# Designing a nanobody against a Paenibacillus protein

The target is a pyridoxamine 5'-phosphate oxidase N-terminal domain-containing protein from Paenibacillus.

Target sequence: MLKTEQLEERIVKVLEDNDVCSFGTVSGNQPRVRYMALLHEGMTVYLATNSKTDKVDELKENNNVFVLVGYDGRKSDEILQIAAKAEVCEDRSLREKLWNAKFEAWFKGPHDPEYVILKVTPTRVEFYEGSTEPQVWEK

Starting nanobody, numbered sequentially along the chain: QVQLVETGGGLVQPGGSLRLSCTASGFINGFYFATWYRQAPGKQRELVAVIAIFEDKTNYTDSVRGRFTISRDNTKNMVYLQMNSLKPEDTAVYYCNVGLNGSWGQGTQVTVSS

Co-folded model of the target and the binder:
């Protein structure tokens, strides 16, 4: 069993090694899931999204979210199951900091009014390494 | 770690066409984006085209919009760049890239000259 700091380092490594996550939200007691491009700083997850999508409205009503990272169907892969709280961040400096030129597939630039960042703060992370018993990080 | 190999470059006259291919050794569905960049001698590498793989949504730098088309074939782990109406200004080494800060291939030279 890893100490908390060592477990956080392992979790951050998985976040660093993955480009995609599955992002779950709740709307009217109904879960919804979609793929999202995965960004992070340390243990905090950031997701770029369009301000006009249903997921932004969903978060105003229920900010409980879930993030799945690392699953690709291969045995022994490292997987994160992340329970979290999400909030919409329209902070200009954060949008600029996290901007990637590849987001031009979606947005005109970091100042596009439809470009927003979701800040996803983990409350519980289950880290799986090809086993049914995870290592658990809790806030 | 994904290995990338770009092919399809060459010498072509202005107004001609080339199709670049990028073969990935890994699973391109594990990446959100695929891109083509180019670098002319003495210049910085610039993004040419991007595709968001899950939405099949694309964008292009202005100088190539309407002339170049990025596409992909997930079953073959291939990314393509169809280049039409080529101009001397398109002369560069073209690089495929996957992911946000991802892997680079060796590049393929495109030369547009009369």

All structures and binding effects described here come from computation, not measurement.

Trial 1. The starting nanobody, our first reference, receives G30R, A52E and N101R. Gly30 in CDR1 grazes target Asp19 and Val20, Ala52 in CDR2 rests on target Trp106, and Asn101 in CDR3 skims target Asn100 and Lys102. The predicted verdict is beneficial, and the variant becomes the reference. Arg30 forms a salt bridge with target Asp72, Arg101 hydrogen-bonds to the backbone of target Glu16 and Asn18, and Glu52 stays against Trp106. Long, positive side chains probably suit this acidic surface, though no single substitution can take the credit.

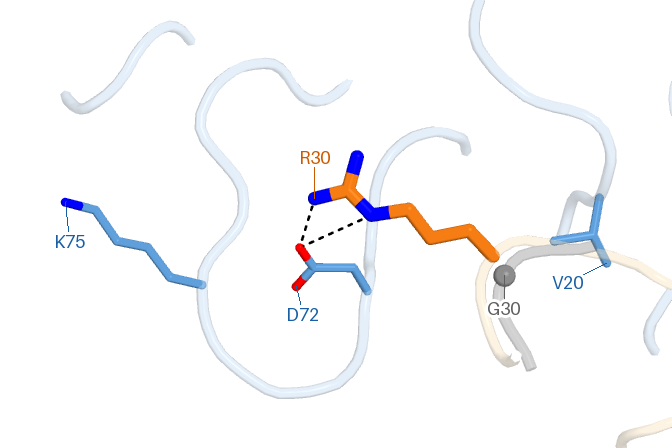
G30R beside target Val20, Asp72 and Lys75, with the old side chain gray, the new one orange and target residues blue. Here and below, any dashes link polar atoms that lie close in one sampled model; the discussion ignores those that don't recur across predictions.

Trial 2. Y32N, E52V and F54Y come together. Tyr32 in CDR1 lies across target Val20, Tyr35, Met36 and Ala37. In CDR2, Glu52 meets target Trp106 and Phe54 meets target Val20 and Tyr35. The prediction marks the set as affinity-reducing, so it is dropped. Val52 and Tyr54 keep their partners, while Asn32 makes a backbone hydrogen bond to target Asp19 but misses Tyr35 and Met36. Losing the broad aromatic ring is a plausible cause.

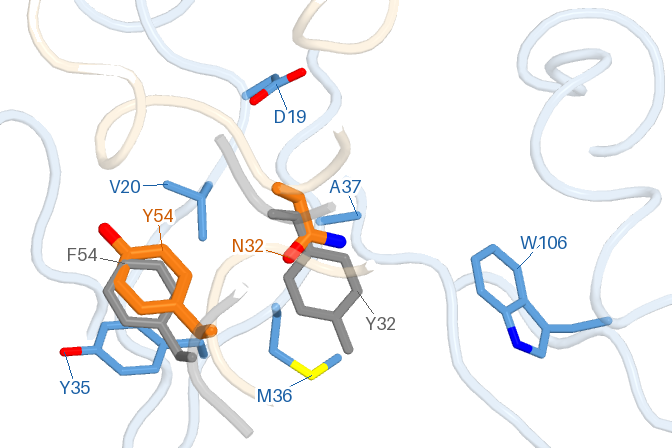
Y32N and F54Y with target Val20, Tyr35, Met36 and Ala37.

Trial 3. F33L alters a CDR1 residue that sits against target Lys102 and Trp106. With it, the modelled complex seems more tightly bound, and this design becomes the reference. Leu33 keeps both partners, and binder Thr35 now touches Lys102, but some contacts elsewhere disappear, including that of binder Tyr32 with target Tyr35. A smaller hydrophobic group may fit more comfortably, although the contacts do not clearly explain the gain.

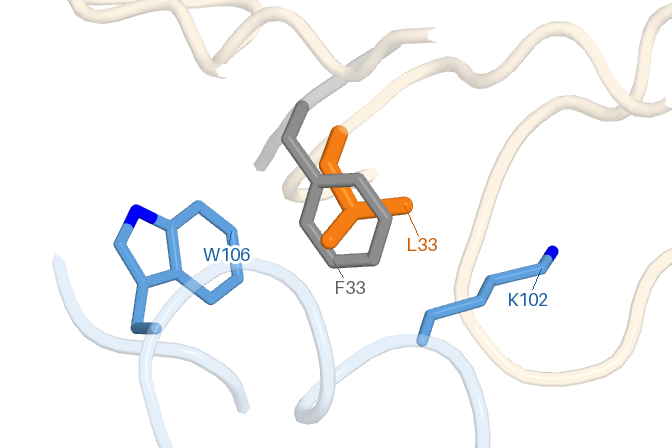
F33L with target Lys102 and Trp106.

Trial 4. The substitutions are F31N, Y32I and V50Y. Phe31 in CDR1 leans on target Asp19. Tyr32 makes a backbone hydrogen bond to that aspartate and covers target Val20, Met36 and Ala37, while Val50 in CDR2 touches target Ala105 and Trp106. The computed verdict is strongly detrimental, and the reference stands. Asn31 hydrogen-bonds to Asp19 and Tyr50 to the Ala105 backbone, but Ile32 trades Met36 for Trp106, and binder Leu33 and Thr35 leave target Lys102. The added hydrogen bonds apparently cannot repay the disturbed packing.

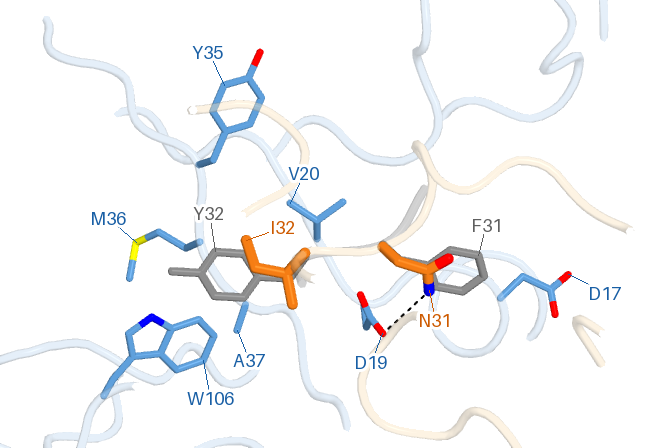
Y32I and F31N with target Asp19, Val20, Met36, Ala37 and Trp106.

Trial 5. R30Y replaces an arginine that, in the current reference, hydrogen-bonds to target Asn18 and Ser76 and pairs backbone to backbone with target Asp19. It is predicted to be sharply affinity-reducing and is discarded. The variant has no reliable modelled placement, so its contacts are unknown. A rigid, neutral ring may be a poor stand-in for a flexible, positive hydrogen-bond donor.

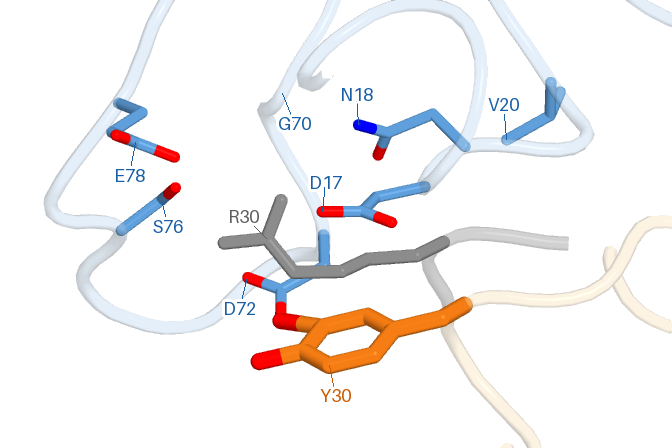
R30Y with target Asn18, Asp72, Ser76 and Glu78.

Trial 6. F31D puts a carboxylate where the binder's phenyl ring rests on target Asp19. With it, the modelled complex seems much more loosely bound, so Phe31 stays. Asp31 sits close to the equally negative Asp19, and binder Arg101 loses the salt bridge it makes with target Glu16 in the reference. Charge repulsion is the likely culprit, perhaps compounded by removing the ring.

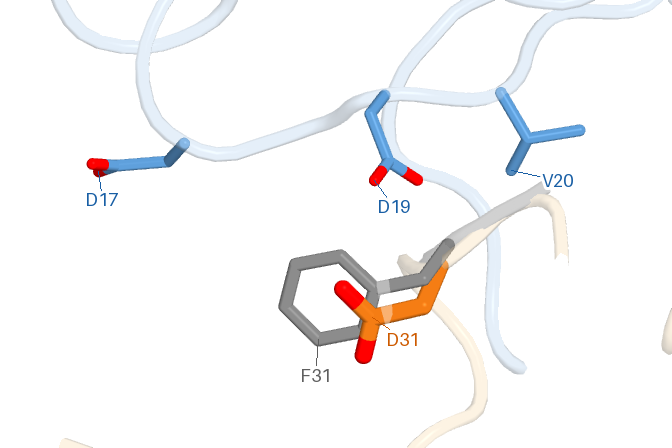
F31D with target Asp17, Asp19 and Val20.

Trial 7. L100A trims a CDR3 leucine that nestles against target Asp19, Asn100 and Phe103 and makes backbone hydrogen bonds to the first two. The predicted verdict is heavily detrimental, and the leucine is retained. Ala100 only brushes the target, and the hydrogen bonds vanish even though alanine has the same backbone atoms. This suggests that the side chain's packing holds the backbone where it can bond.

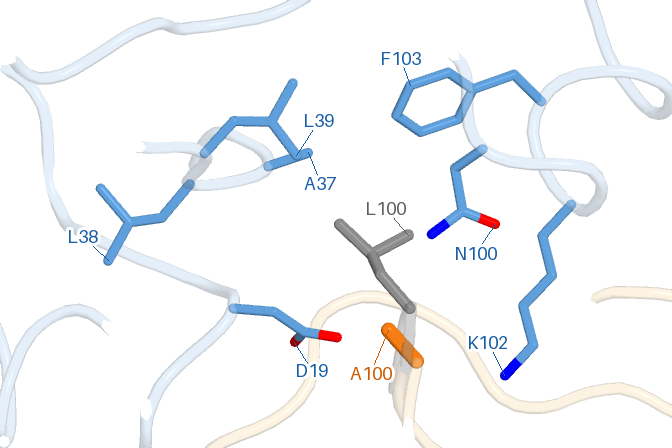
L100A with target Asp19, Asn100, Lys102 and Phe103.

Trial 8. E52D shortens the binder side chain lying on target Trp106 by one methylene while preserving its charge. The prediction labels it strongly affinity-reducing, and it is not kept. Asp52 hardly reaches the tryptophan. Elsewhere, binder Arg30 loses its packing against target Asn18 and binder Phe27 picks up target Asp72. Aspartate probably offers the ring too little nonpolar surface while holding its charge awkwardly near the binder backbone.

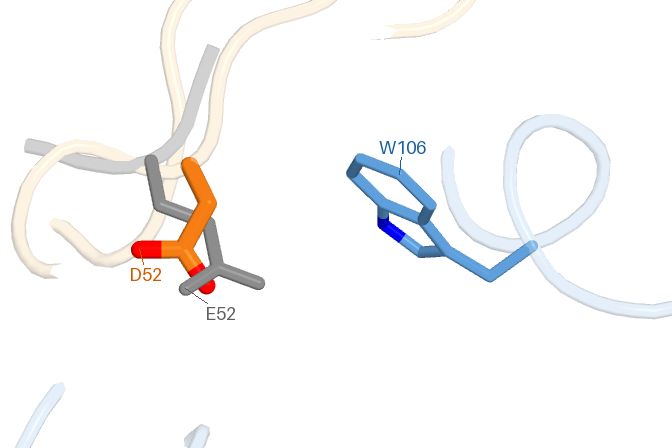
E52D with target Trp106.

Trial 9. F31P, E52D and R101L span all three CDRs. Phe31 contacts target Asp19, Glu52 contacts target Trp106, and Arg101 pairs with target Glu16. With these, the complex is expected to be far more loosely bound, and the reference is unchanged. No trustworthy binding geometry emerges. E52D is already costly alone, so any extra harm from proline constraining CDR1 or leucine removing the salt bridge cannot be separated out.

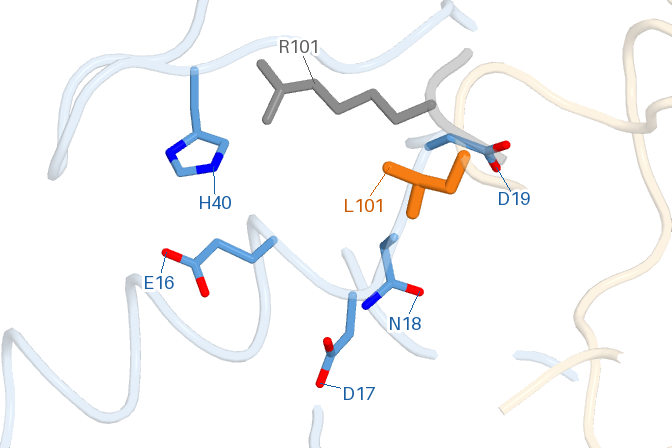
R101L with target Glu16, Asp17, Asn18 and Asp19.

Trial 10. E52Q removes the charge from the binder glutamate on target Trp106 while preserving its length. The computed verdict is inconsequential, so the reference keeps Glu52. Gln52 rests on the same tryptophan. Read alongside E52D, this implies that the charge is dispensable and the shape matters more. Alanine and valine also reach Trp106 in earlier designs, so aspartate's problem may be that it is both short and polar.

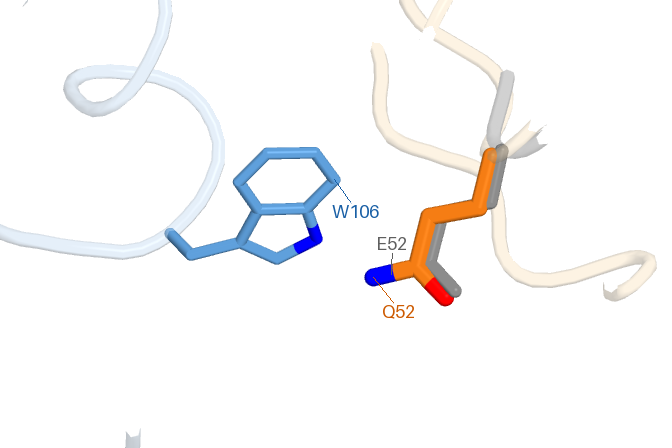
E52Q with target Trp106.

Trial 11. This variant combines Y32G, L100F and G102K. Tyr32 covers target Val20, Met36 and Ala37, Leu100 meets target Asp19, Asn100 and Phe103, and Gly102 in CDR3 lightly contacts target Lys102. The set is predicted to be severely affinity-reducing and is dropped. The nanobody cannot be placed with confidence. Stripping away the tyrosine ring and bringing a new lysine near the target's own are both possible reasons.

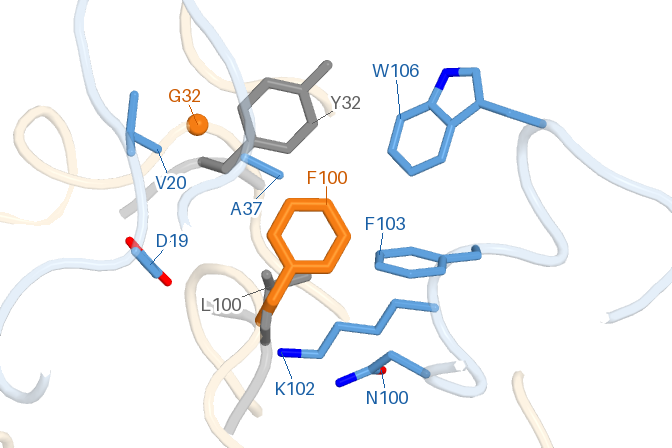
L100F and Y32G with target Asp19, Val20, Ala37, Asn100 and Phe103.

Trial 12. Next come R30K, Y32L and G99A. Arg30 bonds to target Asn18 and Ser76, Tyr32 occupies the patch around target Val20, and Gly99 in CDR3 makes a backbone hydrogen bond to target Lys102. With all three, the modelled complex seems much less tightly bound, and none is carried forward. Its arrangement is too uncertain to interpret. Each substitution looks modest, but lysine offers fewer hydrogen-bond donors, leucine lacks a flat ring and alanine adds bulk, any of which could matter.

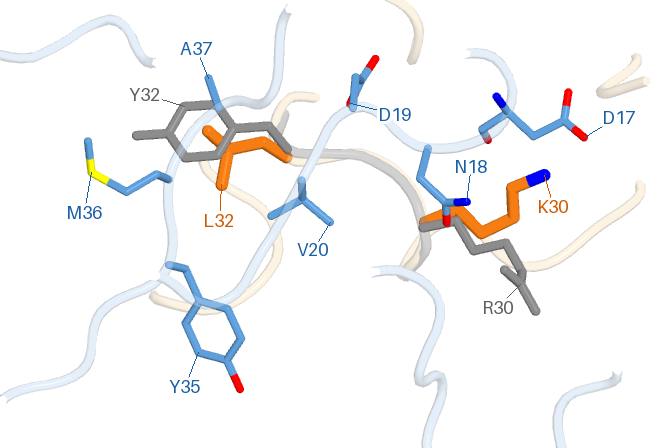
R30K and Y32L, laid onto the earlier design's pose, with target Asn18, Asp19, Val20 and Met36.

Trial 13. Y32M, E55G and R101Y are applied together. Tyr32 touches target Val20, Met36 and Ala37, Glu55 in CDR2 just reaches target Tyr35, and Arg101 bridges to target Glu16. The predicted verdict is detrimental, so the reference holds. Met32 keeps Val20 and Ala37 but misses Met36, Gly55 has no lasting contact, and Tyr101 settles on target Leu39. Binder Arg30 gains a salt bridge with target Asp77, which seemingly fails to offset the lost packing and the missing Glu16 pairing.

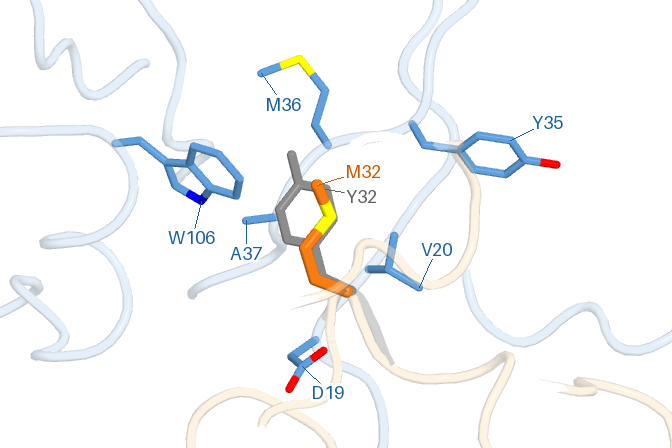
Y32M with target Asp19, Val20, Met36 and Ala37.

Trial 14. The substitutions here are F31G, Y32L and K57E. Phe31 and Tyr32 lie over target Asp19 and the neighboring Val20 patch, while Lys57 in CDR2 is at the fringe of target Trp106. The computation marks them as greatly affinity-reducing, and they are set aside. No dependable bound structure results. Removing two adjacent rings may cost CDR1 both surface and rigidity, though the charge reversal could also contribute.

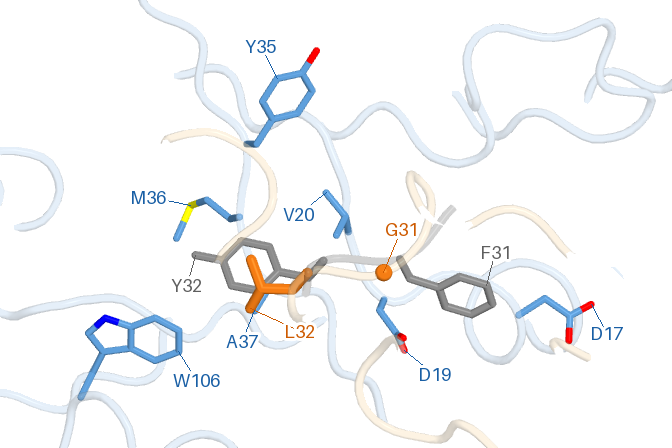
Y32L and F31G with target Asp19, Val20, Met36 and Ala37.

Trial 15. Y32R, E55W and G99K change the binder tyrosine on the target's Val20 patch, the glutamate skimming target Tyr35 and the glycine bonded to target Lys102. With them, the predicted complex seems far more loosely bound, and the reference stays. The new contacts cannot be assigned reliably. Arginine would bring charge to a largely nonpolar patch, and lysine would face another lysine, so either may be unwelcome.

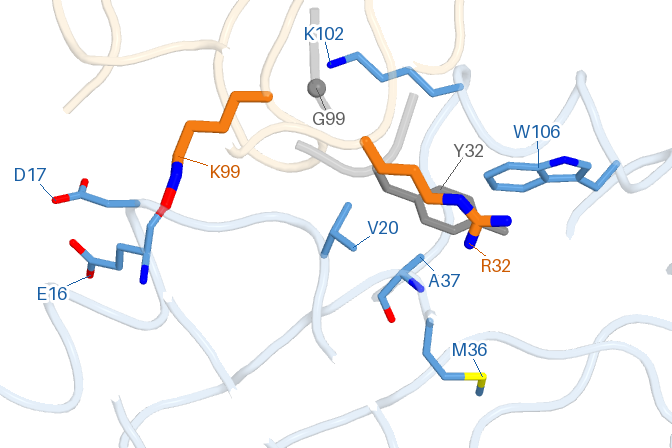
Y32R and G99K with target Val20, Met36, Ala37 and Lys102.

Trial 16. L100F, now on its own, enlarges the binder residue set against target Asp19, Asn100 and Phe103. The computed verdict is detrimental, and Leu100 remains. Phe100 preserves those contacts and the backbone hydrogen bonds while adding target Ala37, and binder Arg30 gains a salt bridge with target Asp77. These contacts do not explain the decline. Since alanine fares worse still, the site may prefer an intermediate size or leucine's branched shape.

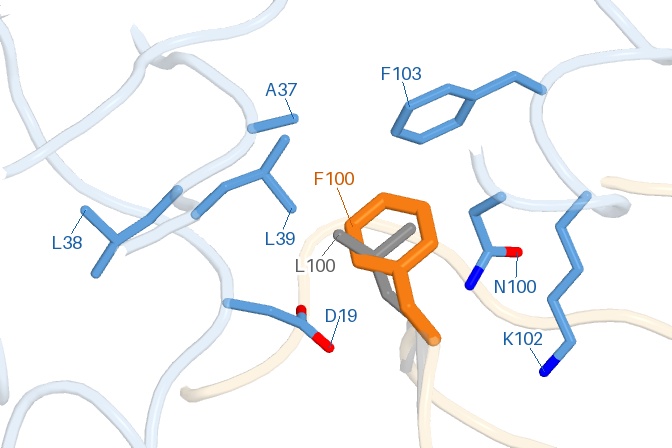
L100F with target Asp19, Ala37, Asn100 and Phe103.

Trial 17. G99L adds a branched side chain where the binder makes a backbone hydrogen bond to target Lys102. It is predicted to be strongly affinity-reducing, so the glycine is kept. The variant finds no convincing position on the target. The likeliest reading is that CDR3 has little room here or needs a backbone shape that glycine adopts easily. That also fits the variants containing G99A and G99K.

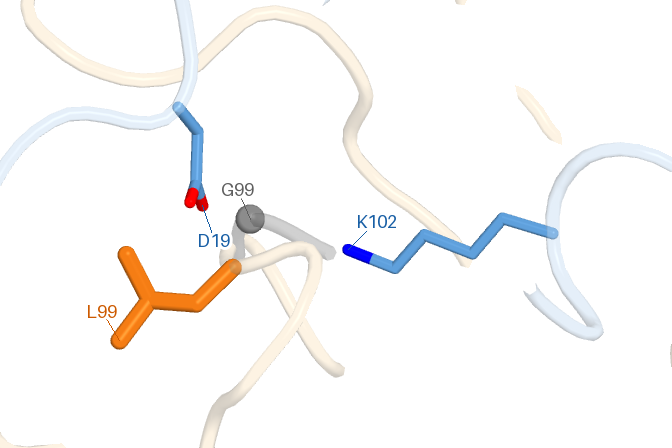
G99L with target Asp19 and Lys102.

The best design overall is the one from trial 3, carrying G30R, F33L, A52E and N101R. It is predicted to bind far better than the starting nanobody, with moderate confidence in the modelled interface.

Final sequence: QVQLVETGGGLVQPGGSLRLSCTASGFINRFYLATWYRQAPGKQRELVAVIEIFEDKTNYTDSVRGRFTISRDNTKNMVYLQMNSLKPEDTAVYYCNVGLRGSWGQGTQVTVSS

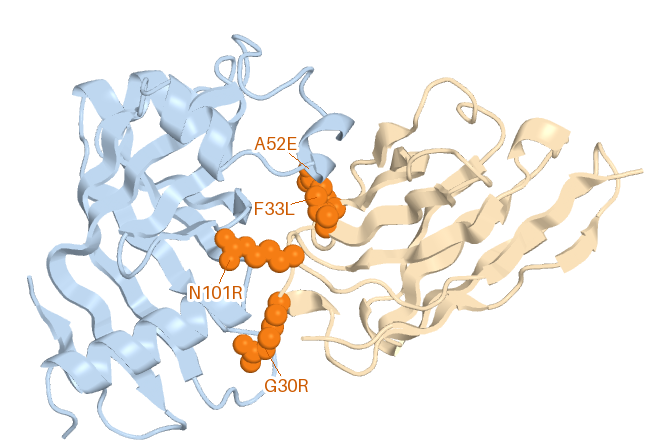
The whole final complex, with the target pale blue, the binder pale orange and side chains that differ from the start as orange spheres.

Along the target's acidic surface around Glu16, Asp19 and Asp72, the predictions favor long, positive hydrogen-bond donors, supplied by binder Arg30 and Arg101. The case is firmer for Arg30, which is tested alone. They also favor binder Phe31 over target Asp19, and Tyr32 across target Val20, Met36 and Ala37, although that tyrosine is only ever replaced alongside other residues.

Around target Lys102, Phe103 and Trp106, the predictions favor careful sizing. The binder does best with leucine at positions 33 and 100, glycine at 99, and glutamate or glutamine at 52. They argue against an acid at 31, tyrosine at 30, aspartate at 52, bulk at 99, and either alanine or phenylalanine at 100. Extra contacts do not guarantee better predicted binding here, so a design should first preserve the packing and backbone hydrogen bonds around target Asp19 and Lys102.